Antibody substitutions against a Pyrococcus YkgJ family cysteine cluster protein

The surface this antibody Fv covered on its target, a YkgJ family cysteine cluster protein from Pyrococcus, was mostly loop, with a short acidic helix beside a patch of prolines, aromatic rings and basic side chains. All structures and binding outcomes here were computer predictions, with nothing measured.

Target sequence: MERLLAKINLKTGELDVIDEDFRFKCIDNCGKCCIENDVPLRDEDIERIKELGYDEDYFVDFTKMVYRGSNFLGYTIKKRPFDDACVFLDPETKMCRIYENRPLACRIYPFKLVKHGDELEIYVRDVDCPGINHPEGVPV

Starting Fv: VH: EVQLQQSGPELVKPGASVKMSCKASGYNFTIYYMHWVKQKPGQGLEWIGYIHDLYDYIKYNEKFKGKATLTSDKSSSTAYMELSSLTSEDSAVYYCARNYVFSYWGQGTLVTVSA VL: DIVMTQSPATLSVTPGDRVSLSCRASQSVGLALHWYRQKSHESPRLLIKYASRSASGIPSRFSGSGSGSDFTLSINSVEPEDVGVYYCQNGDTEPYTFGSGTKLEIK

Here is the predicted structure of the unmutated complex.
């Protein structure tokens, strides 16, 4: 079950923290989300990664689309056949080779943002991410 | 510009081995798969297998296990294929091709097996 | 192994004709179906990737359609330079088998 962490009023910028005990830290050399997720690529993500010198056939899986309801989110990032991990995950270091240029979906993971008028709700997804409630993590 | 330059034609005797090369330029050789494809004279295309240099990952079509051996050399950006125990059925043009969809092909290496 | 069946084996046409080449897979390949043209004494050239996506530099007269197990390559106005053998390829499941080809000839 996704858990509500906070709300932001988009007009005033006011943050209403619902889960004051929540902590998050993205663990260096983890790589779990690069293995377990189907990452949608926006057009802007594809163009940004191509500017780094990558051919789109290296990293775009044109056979696999992601939807949210009827809304098309994008084609997925390619995974390697030998470990089923994102093509950009270094299998030895578990580091993303394009971390600073990663897709939007990778930037906001494991969080989910839901807009209701002028209010933005921030959820943490019900996923197995070791950064969720990490003792050294930062609050919302 | 991406280019795949293959080694020249080979005339070899039955039972021998041959090793051919595919030299890559214009891209990062280590992160893309290199595939090999066989074409017998006047016939269609047959996938042999691929190699990934960075991950040292190799996959063969079952039909070519024991016949073909794929290797690579990062320092020269070159992929190699060795064919062993040659017979007349191995007489063909052999192509290298890059990555998941074969947008780039080498010019082919002709192997002729003749007594 | 997925068997890729192409028809017709040979297609003789007049410049300007609209033609369709058929490729059928023995089991579903989803959208992972690629088309190549091979001219005499040349390496194959990618025309259409993922059933319907044009490769870089390919004239707009080439188009592809289909999904699953039945695919079509269309040339809406054949030109003399289109002579060659056209291959479809399973890109979904190893081994990445090719069809037997359709030879396109000009009358």
């Amino acid at each position: 079950m996704e858990r509500l962490l906070a709300k932001i009023n988009l007009k005033t910028g006011e943050l209403d923290v619902i889960d004051e005990d929540f902590r998050f830290k993205c663990i260096d050399n983890c790589g779990k989300c690069c293995i377990e997720n189907d990452v949608p690529l926006r057009d802007e993500d594809i163009e940004r990664i191509k500017e780094l010198g990558y051919d789109e056939d290296y990293f775009v899986d044109f056979t696999k689309m992601v939807y949210r309801g009827s809304n098309f989110l994008g084609y997925t990032i390619k995974k390697r056949p030998f470990d089923d991990a994102c093509v950009f995950l270094d299998p030895e270091t578990k580091m993303c080779r394009i971390y600073e240029n990663r897709p939007l979906a990778c930037r906001i993971y494991p969080f989910k943002l839901v807009k209701h008028g002028d209010e933005l709700e921030i959820y943490v997804r019900d996923v197995d991410c070791p950064g969720i409630n990490h003792p050294e993590g930062v609050p919302v | 510009e991406v280019q795949l330059q293959q080694s020249g034609p080979e005339l070899v005797k039955p039972g021998a081995s041959v090793k051919m090369s595919c030299k890559a330029s214009g891209y990062n050789f280590t992160i893309y798969y290199m595939h090999w494809v066989k074409q017998k004279p006047g016939q269609g295309l047959e996938w042999i297998g691929y190699i990934h240099d960075l991950y040292d990952y190799i996959k063969y079509n079952e039909k070519f296990k024991g016949k073909a051996t794929l290797t690579s050399d990062k320092s020269s950006s070159t992929a190699y294929m060795e064919l062993s125990s040659l017979t007349s059925e191995d007489s063909a043009v052999y192509y290298c091709a890059r990555n998941y969809v074969f947008s780039y092909w080498g010019q082919g290496t002709l192997v002729t097996v003749s007594a | 192994d997925i068997v890729m069946t192409q028809s017709p084996a040979t297609l003789s046409v007049t410049p300007g004709d609209r033609v369709s080449l058929s490729c059928r897979a023995s089991q579903s390949v989803g959208l992972a179906l690629h088309w190549y043209r091979q001219k005499s004494h040349e390496s194959p050239r990618l025309l259409i990737k993922y059933a319907s996506r044009s490769a870089s530099g390919i004239p707009s007269r080439f188009s592809g359609s289909g999904s699953g197990s039945d695919f079509t390559l269309s040339i809406n106005s054949v030109e003399p330079e289109d002579v060659g053998v056209y291959y479809c390829q399973n890109g979904d499941t190893e081994p990445y088998t090719f069809g037997s080809g359709t030879k396109l000839e000009i009358k």

Numbering runs sequentially along each chain, and residues without a VH or VL label belong to the target. At the start, VH Ile31 and VH Tyr32 lay against Tyr58, while VH Tyr33, VH Tyr55 and VH Tyr57 covered the Arg80 to Phe82 loop. VH Arg98 formed a salt bridge with Asp55, as did VL Lys49 with Glu56 and Asp57. Each candidate was built on and compared with the reference, the best design up to that point.

1. VH Tyr100Phe was predicted to be affinity-neutral, and the reference stood. The tyrosine in CDR-H3 had rested on Lys78, which phenylalanine only grazed, and VL Tyr50 lost its hydrogen bond to that lysine. The hydroxyl seemed dispensable.

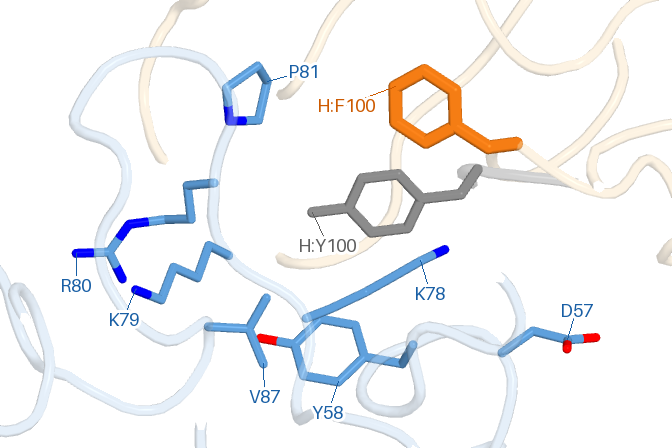
VH Tyr100Phe near Lys78 and Pro81, with the old side chain gray, the new one orange and target residues blue. Dashes in these pictures mark polar contacts in a single prediction; the text goes by what most predictions agree on, which may be fewer bonds.

2. The VH Tyr55Asp variant looked like a better binder in the model and became the reference. In CDR-H2, the tyrosine's hydrogen bonds to Arg80 and Arg97 gave way to salt bridges, while packing on Phe82 and Pro91 survived. VH Leu54 also reached Arg97. A carboxylate probably suited this positively charged corner better than a neutral ring.

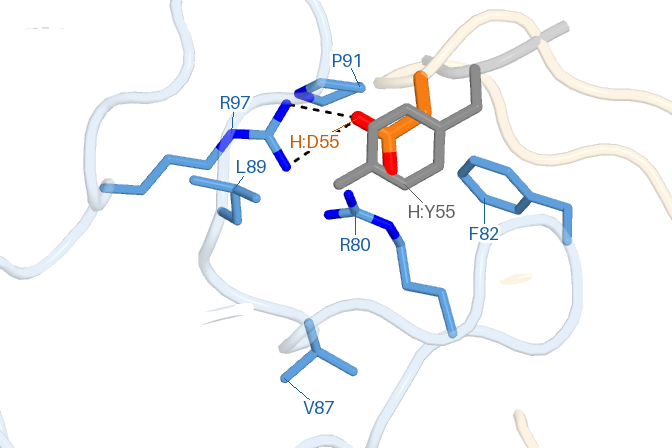
VH Tyr55Asp with Arg80, Phe82, Pro91 and Arg97.

3. Given VH Tyr33Asn, binding was expected to fall far short of the reference, and the candidate was dropped. This CDR-H1 tyrosine had packed on Pro81; with asparagine, no reliable pose emerged. Aromatic faces stack well on proline, and a small amide presumably could not supply that surface.

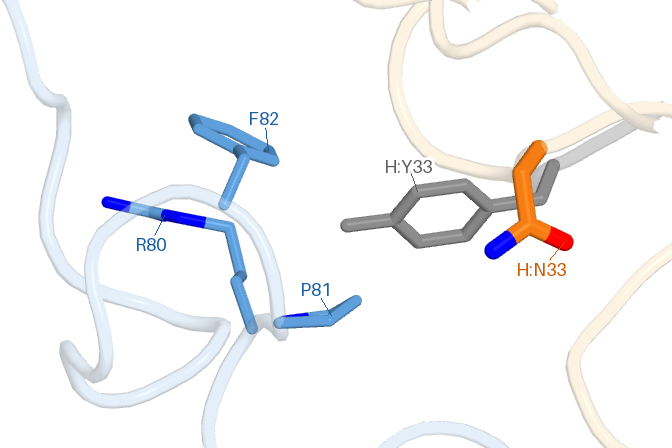
VH Tyr33Asn beside Arg80, Pro81 and Phe82.

4. VH Tyr32Arg with VH Tyr57Gln severely compromised predicted affinity, and neither was kept. VH Tyr32 had hydrogen-bonded to the Asp55 backbone and packed on Asp55 and Tyr58, while VH Tyr57 lay on Phe82. With flexible polar chains replacing both rings, the complex could not be modelled confidently, and their separate costs remained unknown.

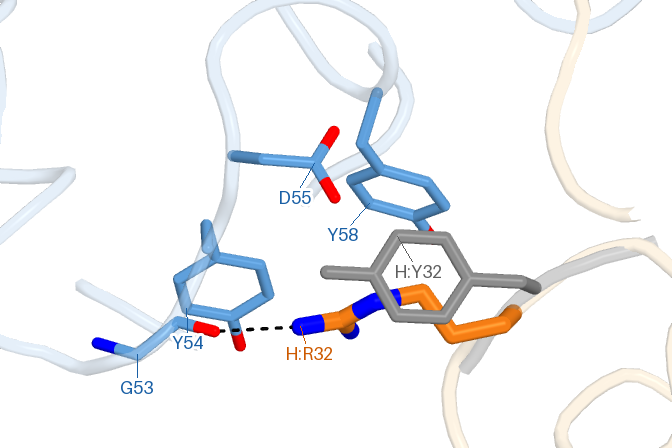
VH Tyr32Arg near Tyr54, Asp55 and Tyr58.

5. VH Tyr33Ser with VH Asn99Val was predicted to be strongly affinity-reducing and was discarded. Again there was no dependable pose. VH Asn99 had only brushed Asp57 and Tyr58, so losing the ring over Pro81 was the likelier cause, as in candidate 3, although the valine may have contributed.

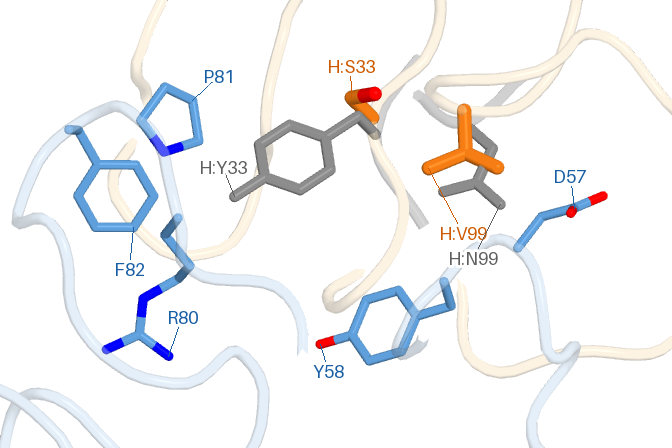
VH Tyr33Ser and VH Asn99Val with Asp57, Tyr58 and Pro81.

6. The variant with VH Asp55Tyr and VL Tyr96Arg looked like a weaker binder in the model and was set aside. The restored tyrosine hydrogen-bonded to Arg80, but the salt bridges vanished and VH Leu54 left Arg97. Neither residue at VL 96 held a steady contact. This fitted candidate 2, though an indirect effect of the new arginine was possible.

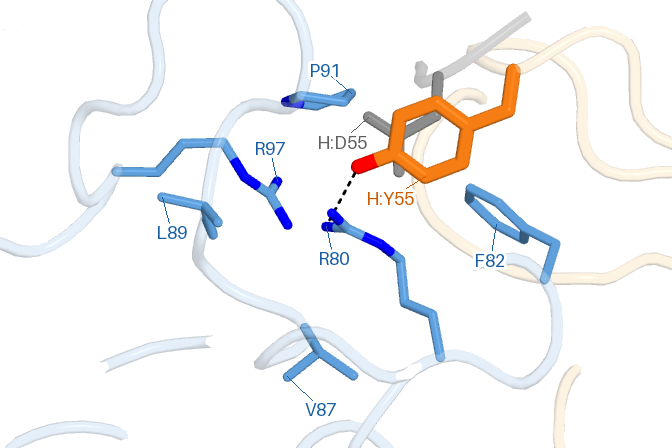
VH Asp55Tyr among Arg80, Phe82, Pro91 and Arg97.

7. Given VH Asp56Ser and VH Tyr100Phe, the candidate was expected to surpass the reference, and both were carried forward. Phenylalanine kept the packing that tyrosine now made on Tyr58, Lys78 and Pro81, and added Val87, a plausible partner for a less polar ring. VH 56 made no lasting contact either way. Since phenylalanine alone had been neutral earlier, the gain could have come from the serine, the pairing or the changed background.

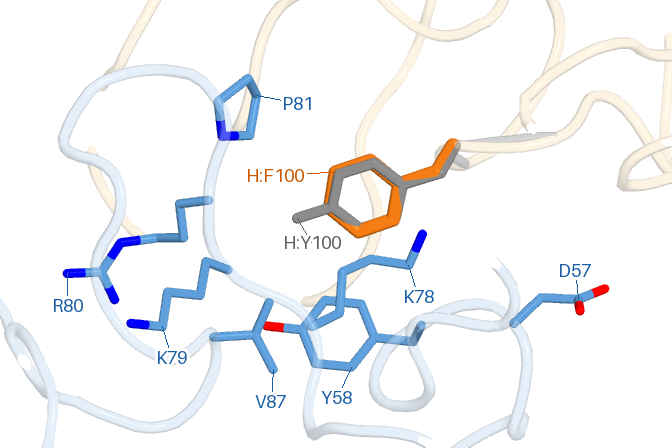
VH Tyr100Phe with Tyr58, Lys78, Pro81 and Val87.

8. VH Asp53Glu with VH Asp55Glu sharply lowered predicted affinity, and the reference stayed. VH Glu55 still paired with Arg97 but lost Arg80, while VH 53 stayed out of steady contact. VH Tyr32 lost its Gly53 backbone hydrogen bond and Asp55 packing, and VH Tyr50 left Pro81. Charge was unchanged, so the extra length of one or both side chains probably disturbed the fit.

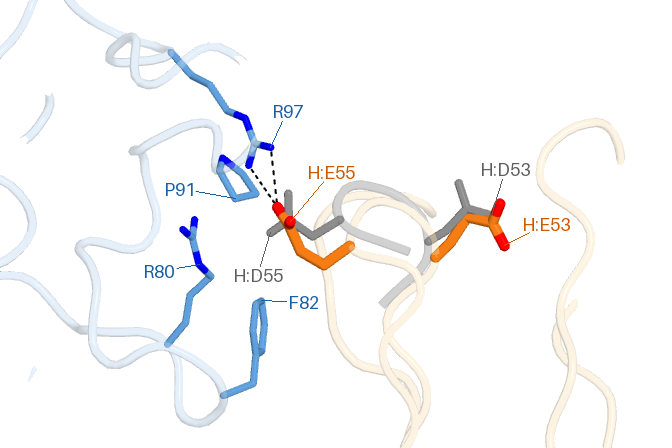
VH Asp53Glu and VH Asp55Glu near Arg80, Phe82 and Arg97.

9. VH His52Asn with VH Asn99Asp was predicted to be affinity-enhancing, giving a new reference. Their own contacts did not explain it: VH 52 lost a faint touch on Tyr58, and VH 99 went from packing on Tyr58 to grazing it and Asp57. Nearby, VH Leu54 shifted from Arg97 to Pro91, VH Tyr57 gained Pro81 and VH Val101 gained Asp57. The loops may have settled better, despite losing the VH Asp55 bridge to Arg80 and the VH Tyr32 bond to Gly53.

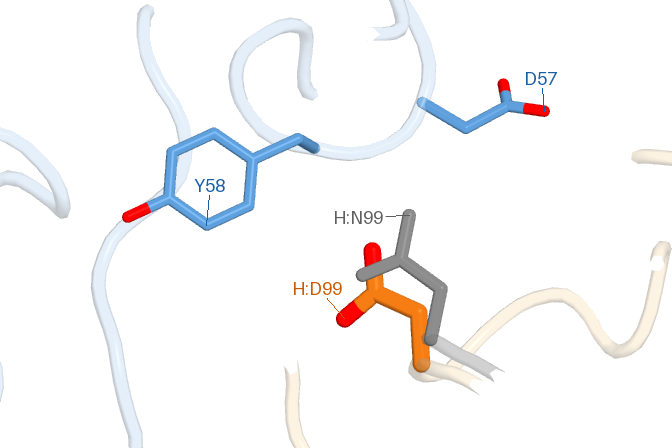
VH Asn99Asp beside Asp57 and Tyr58.

10. The variant with VL Ala32Leu and VL Tyr50Leu looked like a far poorer binder computationally and was rejected. VL Tyr50 had packed on Phe62 and Thr63 and hydrogen-bonded to Lys78, while VL Ala32 just reached Thr63. No trustworthy pose remained. Leucine could not make that hydrogen bond, and added bulk at VL 32 may have crowded the site.

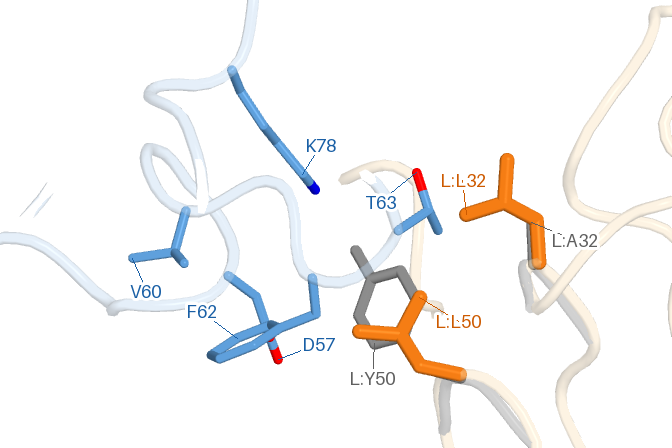
VL Ala32Leu and VL Tyr50Leu laid onto the earlier design's pose, near Phe62, Thr63 and Lys78.

11. Given VH Tyr57Glu, binding was expected to fall below the reference, which was retained. Glutamate still touched Phe82 but lost Pro81, as did VH Tyr50. This nonpolar patch apparently preferred a ring to a charge.

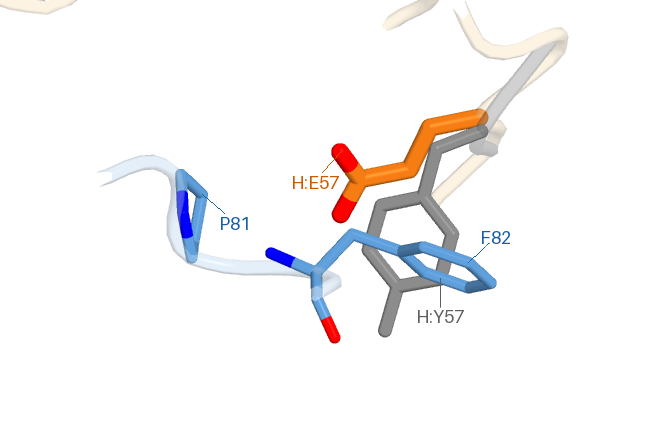
VH Tyr57Glu against Pro81 and Phe82.

12. VH Ile31Thr left predicted affinity about the same and was not adopted. Threonine, also beta-branched, preserved the packing on Tyr54 and Tyr58. Added contacts of VH Leu54 with Arg97 and VH Asp55 with Pro91 brought no clear benefit.

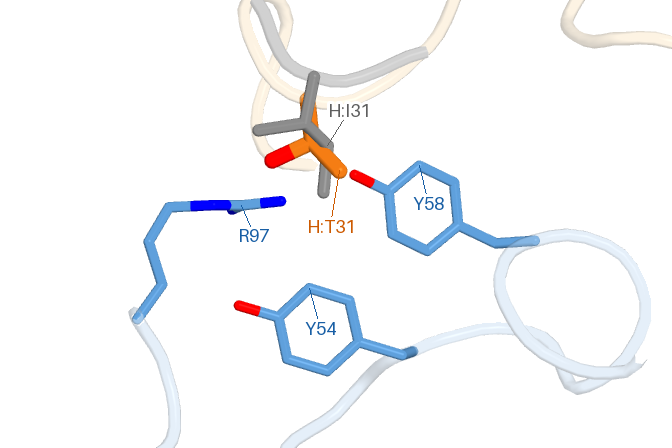
VH Ile31Thr beside Tyr54 and Tyr58.

13. VH Phe100Ile with VH Val101Lys was predicted to be strongly affinity-reducing, and both were dropped. Isoleucine gave up the ring's packing on Pro81 and only skimmed Lys78. VL Leu31 lost Thr63, and VL Tyr50 lost its bond to Lys78. VH Lys101 did add a salt bridge to Asp57, but that evidently could not offset the disruption.

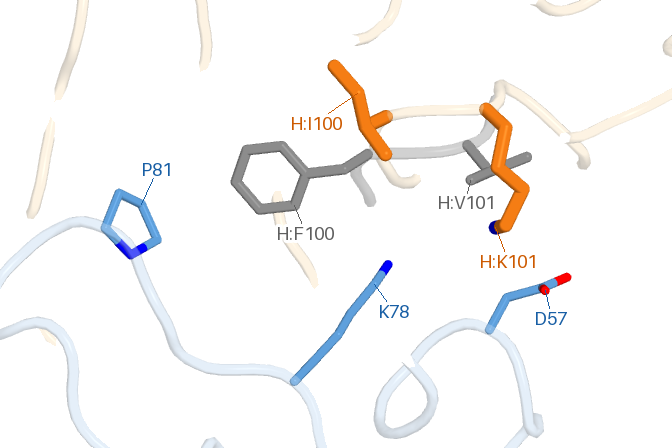
VH Phe100Ile and VH Val101Lys with Asp57, Lys78 and Pro81.

14. The variant with VH Ile31Leu and VH Phe100Thr looked like a much weaker binder in the model and went no further. Leucine retained Tyr54 and Tyr58, whereas threonine traded Pro81 for packing and a hydrogen bond on Lys78. VH Tyr50, VH Leu54 and VH Val101 lost Pro81, Pro91 and Asp57, respectively. As in candidate 13, the missing ring was the suspect, though it was never isolated.

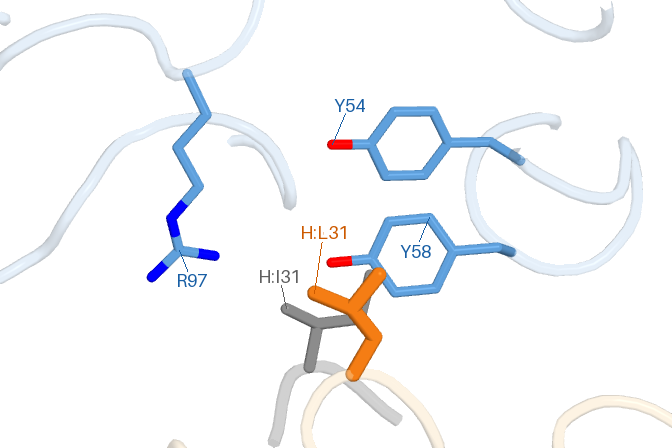
VH Ile31Leu near Tyr54 and Tyr58.

15. Given VH Tyr32Phe, the candidate was expected to bind less well than the reference and was not kept. The ring stayed on Tyr58 but lost the packing and backbone hydrogen bond at Asp55, and VH Val101 left Asp57. Here the hydroxyl appeared to anchor the loop.

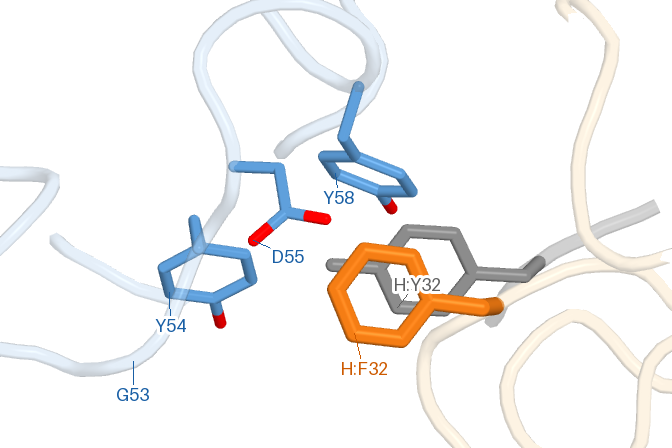
VH Tyr32Phe with Asp55 and Tyr58.

The best design was candidate 9, carrying VH His52Asn, VH Tyr55Asp, VH Asp56Ser, VH Asn99Asp and VH Tyr100Phe. It was predicted to bind far better than the starting Fv, with moderate confidence in its interface.

Final Fv: VH: EVQLQQSGPELVKPGASVKMSCKASGYNFTIYYMHWVKQKPGQGLEWIGYINDLDSYIKYNEKFKGKATLTSDKSSSTAYMELSSLTSEDSAVYYCARDFVFSYWGQGTLVTVSA VL: DIVMTQSPATLSVTPGDRVSLSCRASQSVGLALHWYRQKSHESPRLLIKYASRSASGIPSRFSGSGSGSDFTLSINSVEPEDVGVYYCQNGDTEPYTFGSGTKLEIK

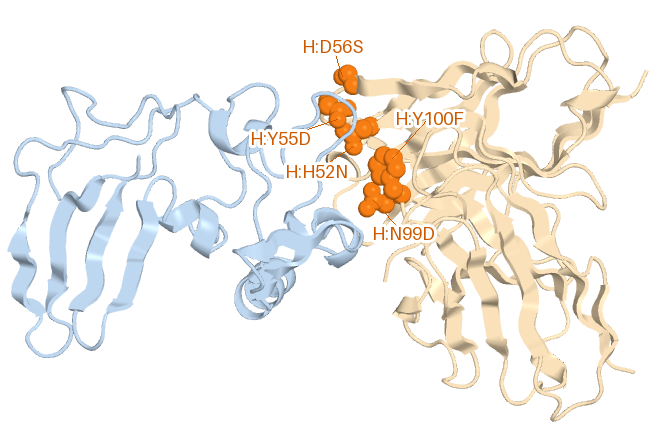
The final complex, with the target pale blue, the binder pale orange and side chains that differ from the start as orange spheres.

Overall, the predictions favored aromatic rings around Pro81 and Phe82: tyrosine at VH 33 and VH 57, and phenylalanine or tyrosine at VH 100. They favored tyrosine at VH 32 for its bond to the Asp55 backbone, and probably at VL 50, against Phe62, Thr63 and Lys78. Aspartate was preferred at VH 55, near the target's arginines, although only its Phe82 packing stood out in the final model. VH 31 accepted isoleucine or threonine. The salt bridges from VH Arg98 and VL Lys49 to the acidic stretch persisted but were never tested. The changes to avoid, on these predictions, were replacing interface rings with nonaromatic side chains, even when a new polar contact formed, and lengthening the aspartates at VH 53 and VH 55 together.